Target, a hemerythrin-like domain-containing protein from Sphingomonas: MLHRDRLSEEHKAIEAVAAGLLGLCATRPLDPGAVARARWQLSRLLLAHLATEDQLLYPLLERDPSPEVANLSRRMQAQMGGLADAFKAYMRDWDGTALAADPDGFVHATRAVLAALGQRIRQEESQLYRHIPPPSAPRTVDAAPRRA

Starting design, a 70-residue minibinder: MSKKKKKKKKKKAELEREMDRVQMEFIDEIEEVLEDNGKDSAEKQELIAKLGDPHFKEFVKIEKKIKKLA

Computed backbone of the complex, before any changes:
């Protein structure tokens, strides 16, 4: 079940971990243990969150009766729907060996993936999440009023 | 580089690769949970949180071994 408030709280948790990782990227020398801990927490929070959005939220809104909501959802999916794959590629490409060999490249790659994440969160919060239906019990036909 | 320093560097590299492997195993297990059509979103999130605990413990153990080689 999709709850707007839960999804927004997940955004706040993800942003807090991302901000911590960015702070680590601003220091020299990089602390590989602290970086790995932050990336571990980000993996746990982000992949579950993005799967909920990609598997449930976007398909729901793409079928919305409002063509404007459906079109918005399709555009946002087309622009930002690859973030989970990009994050996994980033994690694979920037292992501990790569980080040690090229710390500046690691920082640039981390900032790039976190910028894409921040853009997706901002767009979702400002444009998409207001269209998430409130959670409610299904109404029976007898309970639905006839429109006058 | 001395024979002792070369051995330490090789051991550290082995531990770093093991740490990377543990991280990728966690991502793979997350993906398996997410592909299970028999669970709803809340069940998947709870499972992912529980899966994280043993992988995180292993990660911390490896990190401590690396710090001792420094």
């Amino acid at each position: 079940m999709l709850h707007r408030d839960r999804l927004s709280e997940e955004h706040k948790a993800i942003e807090a971990v991302a901000a911590g990782l960015l702070g680590l990227c601003a220091t020299r020398p990089l602390d590989p243990g602290a970086v790995a801990r932050a990336r571990w927490q980000l993996s746990r929070l982000l992949l579950a969150h993005l799967a909920t959005e990609d598997q449930l939220l976007y398909p729901l809104l793409e079928r919305d009766p409002s063509p404007e909501v459906a079109n918005l959802s399709r555009r946002m999916q087309a622009q930002m729907g690859g973030l989970a794959d990009a994050f996994k590629a980033y994690m694979r490409d920037w292992d501990g060996t790569a980080l040690a060999a090229d710390p500046d490249g690691f920082v640039h790659a981390t900032r790039a993936v976190l910028a894409a994440l921040g853009q997706r969160i901002r767009q979702e919060e400002s444009q998409l999440y207001r269209h998430i239906p409130p959670p409610s019990a299904p109404r029976t036909v007898d309970a639905a009023p006839r429109r006058a | 580089m001395s024979k002792k320093k070369k051995k330490k560097k090789k051991k550290k590299a082995e531990l770093e690769r093991e740490m990377d492997r543990v991280q990728m195993e966690f991502i793979d297990e997350i993906e398996e949970v997410l592909e299970d059509n028999g669970k709803d979103s809340a069940e998947k999130q709870e499972l992912i949180a529980k899966l994280g605990d043993p992988h995180f413990k292993e990660f911390v153990k490896i990190e401590k071994k690396i710090k001792k080689l420094a």

The site is a mostly helical surface where the target's Trp40, Leu47 and Met91 offer hydrophobic contact among the basic Arg37, Arg44 and Lys88. The binder lays two helices across it, with Gln23, Phe26, Ile27 and Ile30 on the first and His55, Phe56 and Phe59 on the second. All structures and outcomes here are computed predictions, and none has been checked at the bench.

Candidate 1 changes Ile30 to Leu and Glu63 to Asp, and scores level with the starting design, which remains the parent, the best design so far. Leu30 meets the target's Leu47 as isoleucine does. The shorter Asp63 loses touch with target Gly33 but keeps the salt bridge to Arg37, so both mutations preserve the main chemistry.

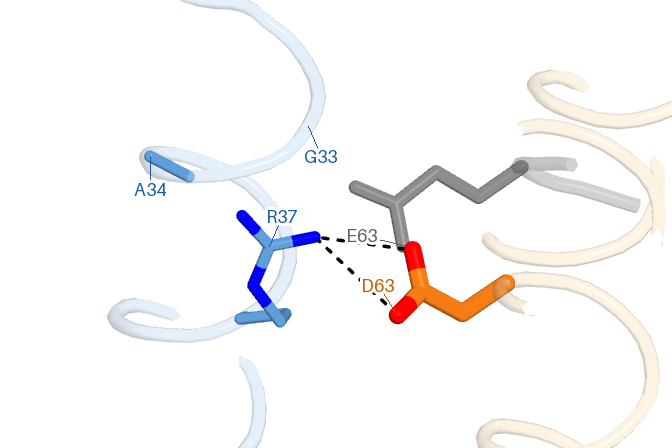
Glu63 to Asp, with the old side chain in gray, the new one in orange, and the target's Gly33, Ala34 and Arg37 in blue. Here and below, any dashes link polar atoms that lie close in one sampled model; only those that persist from model to model count as bonds in the text.

Candidate 2, Phe59 to Trp, makes no real difference in silico and is not kept. The parent's ring lies against the target's Ala36, Arg37 and Trp40, while the indole retains only Ala36 and Trp40. A larger aromatic seems to fit without adding anything.

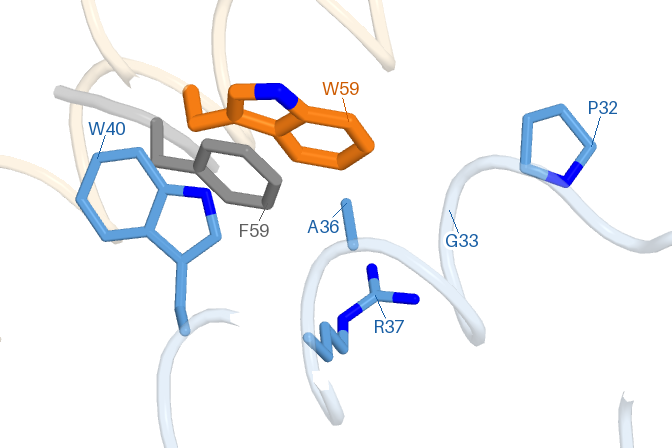
Phe59 to Trp beside the target's Ala36, Arg37 and Trp40.

Candidate 3 takes Lys44 to Asp and ties with the parent, which stands. The lysine only grazes target Gln55, and the aspartate only grazes Ala48. Elsewhere, contacts shift both ways: binder Leu34 reaches target Leu47, for example, while binder Gln23 loses its hydrogen bond to target Ser43. Charge at this marginal position appears to matter little.

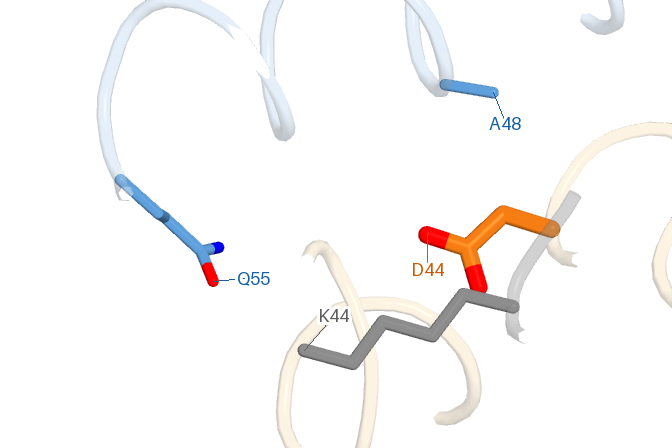
Lys44 to Asp with the target's Ala48 and Gln55.

With Ser41 to Gln, candidate 4 is an equivalent predicted binder and is set aside. On the second helix, a hydrogen bond to the target's Thr52 gives way to packing against Thr52 and Leu56, plausibly an even trade.

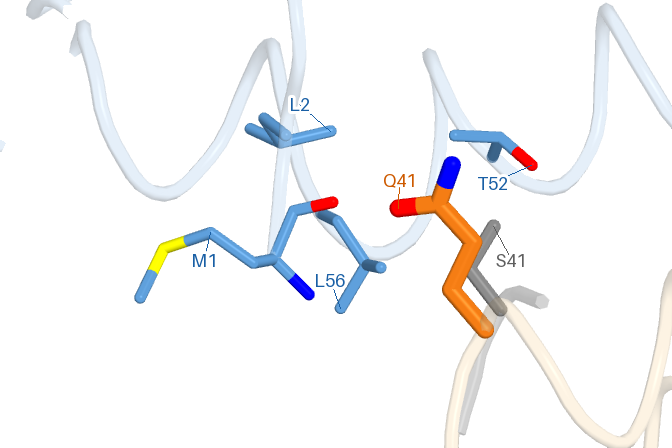
Ser41 to Gln near the target's Thr52 and Leu56.

Candidate 5, Glu16 to Tyr, outperforms the parent in silico. The glutamate, on the first helix, has no lasting partner, whereas the tyrosine rests on the target's Pro32. Aromatic rings pair well with proline, and this added patch probably explains the gain. Tyr16 is carried forward.

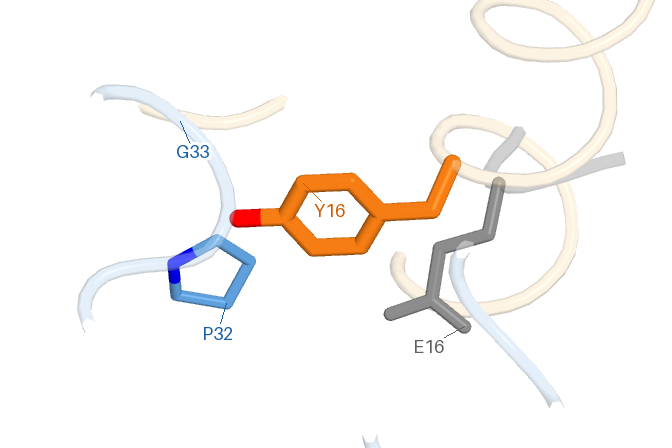
Glu16 to Tyr with the target's Pro32 and Gly33.

Candidate 6 combines Tyr16 to Phe with Glu63 to Met and is inferior by the score. Phe16 still covers target Pro32. Met63 touches target Gly33 but cannot form the salt bridge to Arg37, and binder Leu34 loses a backbone hydrogen bond with target Gln55. The missing charge pair is a likely cause, though neither mutation is tried alone. Both are dropped.

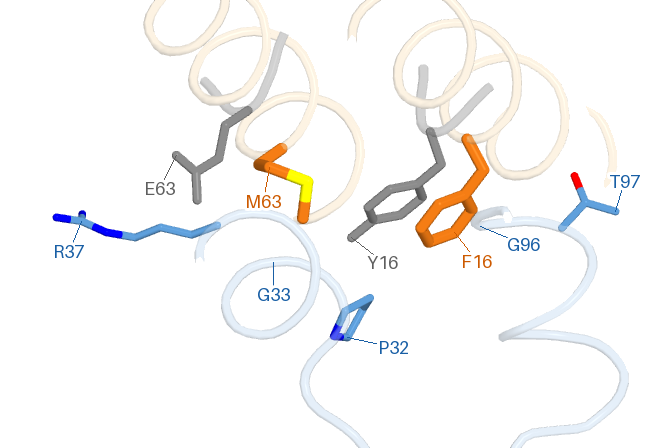
Tyr16 to Phe and Glu63 to Met, with the target's Pro32, Gly33 and Arg37.

Candidate 7, Leu34 to Tyr, is a poorer predicted binder and is discarded. In the parent, this first-helix leucine sits against the target's Ala51 and makes the backbone hydrogen bond with Gln55. The tyrosine cannot be placed reliably, so contacts do not explain the loss; the ring may simply be too bulky.

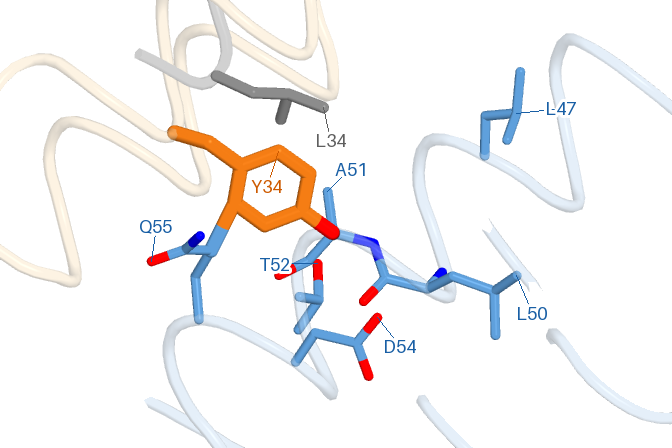
Leu34 to Tyr among the target's Leu47, Ala51 and Gln55.

Candidate 8 changes Leu34 to Ile and matches the parent by the score. Isoleucine keeps both interactions with target Ala51 and Gln55, and binder Phe56 picks up a contact with target Arg37. An aliphatic side chain of this size seems adequate with either branching. Leu34 stays.

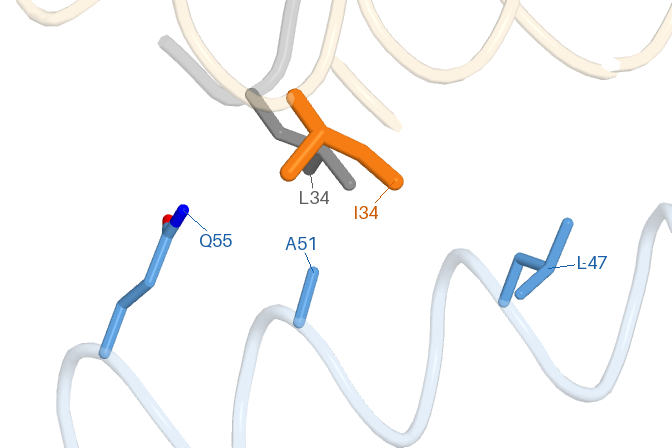
Leu34 to Ile with the target's Leu47, Ala51 and Gln55.

Candidate 9, His55 to Met, is far superior by the score and becomes the parent. Histidine only brushes the target's Trp40 in the preceding parent, while methionine settles against it. Binder Val22 also gains contact with that tryptophan, and binder Glu63 with target Arg37. A flexible, nonpolar side chain probably fits the indole better than a polar imidazole, helping both helices close around it.

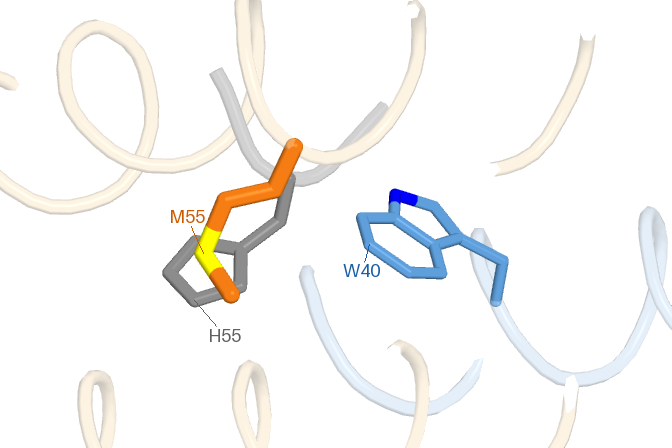
His55 to Met next to the target's Trp40.

Candidate 10 pairs Ala49 to Arg with Phe56 to Asn and is a better predicted binder. Phe56 leans on the target's Trp40; Asn56 instead hydrogen-bonds to it and lies against Arg44. Ala49 has no stable contact, and Arg49 comes near target Arg6, a like charge. Binder Tyr16 gains a hydrogen bond to the backbone of target Gly33, while binder Gln23 loses one to that of Trp40. The new polar contact at position 56 may drive the gain, but the two effects cannot be separated. Both mutations are kept.

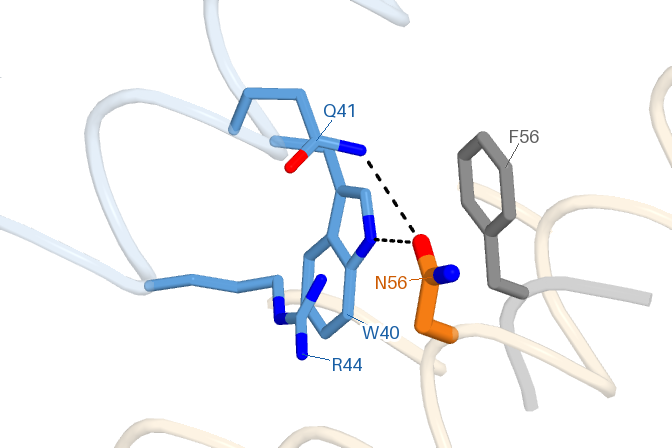
Phe56 to Asn with the target's Trp40, Gln41 and Arg44.

Candidate 11, Arg49 to Lys together with Phe59 to Lys, underperforms in silico by a wide margin and is rejected. Neither lysine has a dependable modelled position, so only the old contacts offer a clue. Position 49, near target Arg6 in the parent, keeps its charge. Position 59 trades a ring lying on target Ala36, Arg37 and Trp40 for a positive charge that Arg37 could repel. That looks the more damaging change, although it is not isolated.

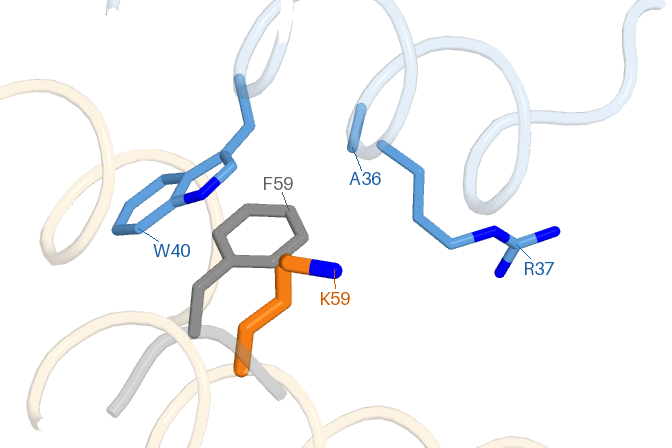
Phe59 to Lys with the target's Ala36, Arg37 and Trp40.

In candidate 12, Tyr16 to Phe and Ile27 to Val leave the score about unchanged, and the parent stands. Phe16 keeps contact with target Pro32 and Gly33 but lacks the hydroxyl that bonds to the Gly33 backbone. Val27 holds target Lys88 and loses Met91, while binder Arg49 gains a salt bridge to target Glu10. Unless that bridge masks a loss, the ring matters more than the hydroxyl at position 16, which points toward Met63 as the trouble in candidate 6.

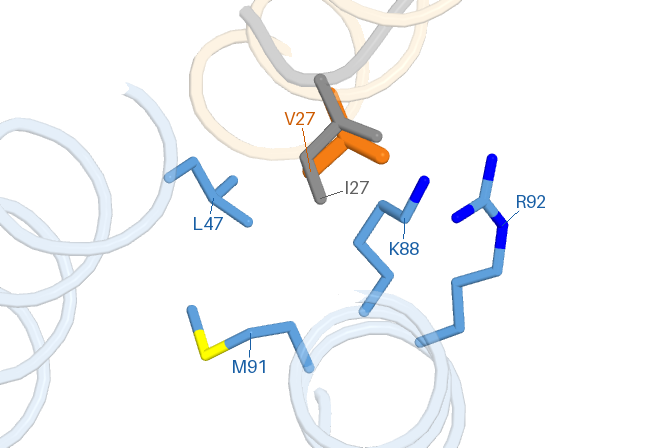
Ile27 to Val near the target's Leu47, Lys88 and Met91.

Candidate 13 carries Ile30 to Thr and Gly52 to Ala, and performs on a par with the parent in silico. Threonine still reaches the target's Leu47, and alanine, like glycine, only skims Trp40 and Arg44. Binder Gln23 regains its hydrogen bond to the target backbone as Tyr16 loses its own. Both positions seem tolerant of modest changes, and neither mutation is adopted.

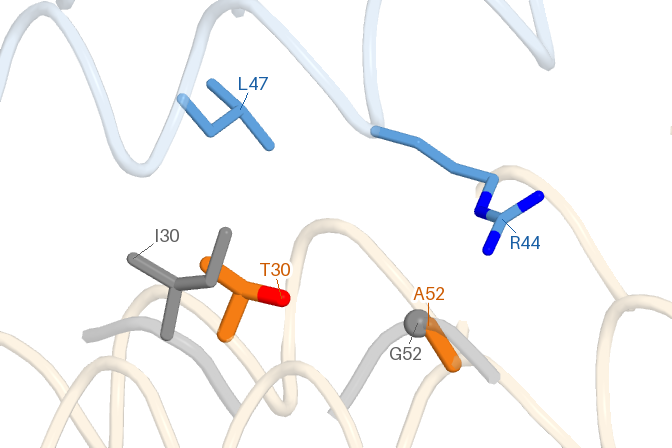
Ile30 to Thr and Gly52 to Ala, with the target's Arg44 and Leu47.

Candidate 14, Gln23 to Arg plus Phe26 to Leu, is inferior by the score and goes no further. Arg23 stays against target Trp40 and Met91, but swaps the hydrogen bond to Ser43 for one to the Met91 backbone and brings its charge close to Arg39. Leu26 keeps target Trp40 and Arg44, touching Ser43 in place of Leu47. Repulsion, the lost Ser43 bond or the missing aromatic ring could each contribute.

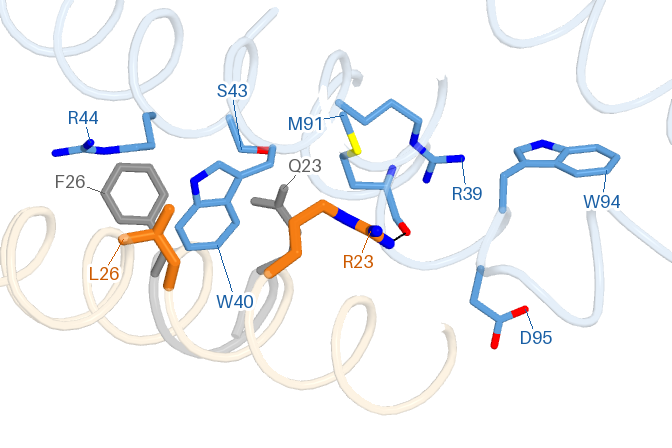
Gln23 to Arg and Phe26 to Leu, with the target's Arg39, Trp40, Ser43, Arg44 and Met91.

Candidate 15 changes Met1 to Pro and Gln45 to Val, and outperforms the parent in silico. Position 1 makes no lasting target contact in either form. Gln45 touches and hydrogen-bonds to target Thr52, whereas Val45 nestles among Thr52, Gln55 and Leu56. Its neighbours gain too: binder Ser41 hydrogen-bonds to target Gln55, binder Ile48 meets target Ala51, and binder Arg49 pairs with target Glu10. The compact valine may let this stretch of helix seat more closely, though a role for proline is not excluded. Both are carried forward.

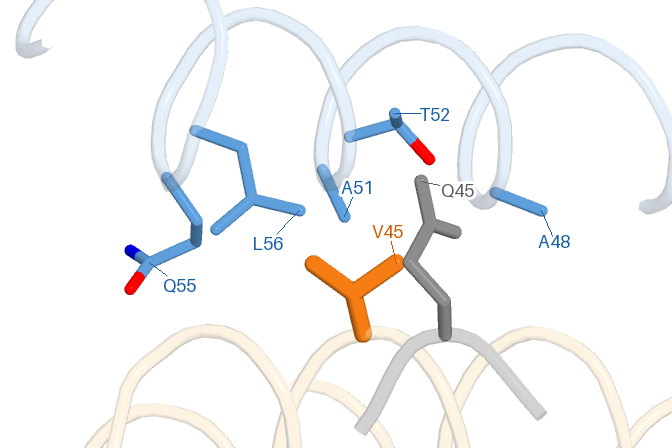
Gln45 to Val with the target's Thr52, Gln55 and Leu56.

Candidate 16, Ile30 to Leu, is neither a better nor a poorer predicted binder, so Ile30 stays. Either isomer contacts the target's Leu47, as in candidate 1, suggesting that exact shape is unimportant here.

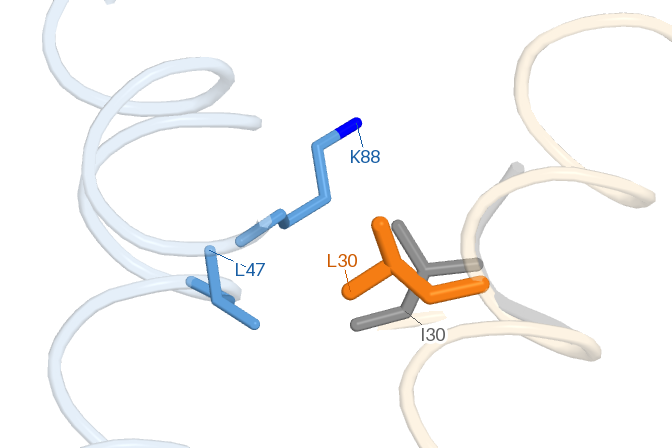
Ile30 to Leu beside the target's Leu47 and Lys88.

The best design overall is candidate 15: PSKKKKKKKKKKAELYREMDRVQMEFIDEIEEVLEDNGKDSAEKVELIRKLGDPMNKEFVKIEKKIKKLA

It differs from the start by Pro1, Tyr16, Val45, Arg49, Met55 and Asn56. It is a far better predicted binder, and its interface is modelled with confidence.

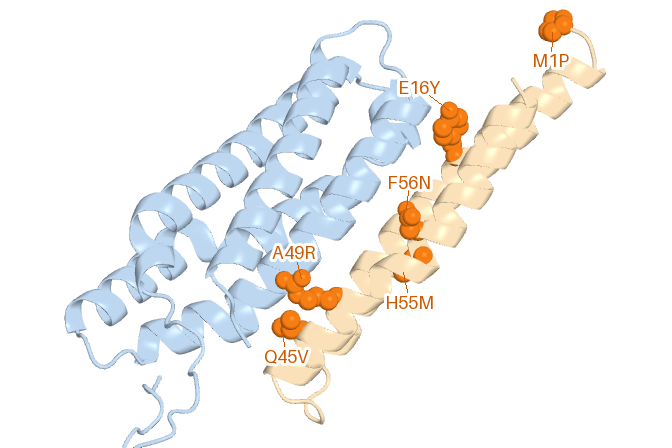
The whole final complex, with the target in pale blue, the binder in pale orange, and side chains that differ from the start as orange spheres.

The predictions favor a binder that surrounds the target's Trp40. Binder Val22, Phe26, Met55 and Phe59 supply the nonpolar surface, with methionine at 55 the clearest single gain and either Phe or Trp serving at 59. Neutral amides at 23 and 56 add hydrogen bonds to target Ser43, Trp40 and Gln41. Farther out, the models favor an aromatic ring at binder position 16 over target Pro32, Leu or Ile at binder position 34, and probably a compact hydrophobic residue at 45 against target Thr52, Gln55 and Leu56. Acidic binder residues complement the basic rim, with Glu or Asp at 63 facing target Arg37, Glu31 facing Lys88 and Arg92, and Asp28 facing Arg92. Binder positions 30, 41 and 44 tolerate the substitutions tried.

The predictions argue against tyrosine at binder position 34. On the less certain evidence of paired mutations, they also argue against lysine at 59, losing the acid at 63, and combining arginine at 23 with leucine at 26.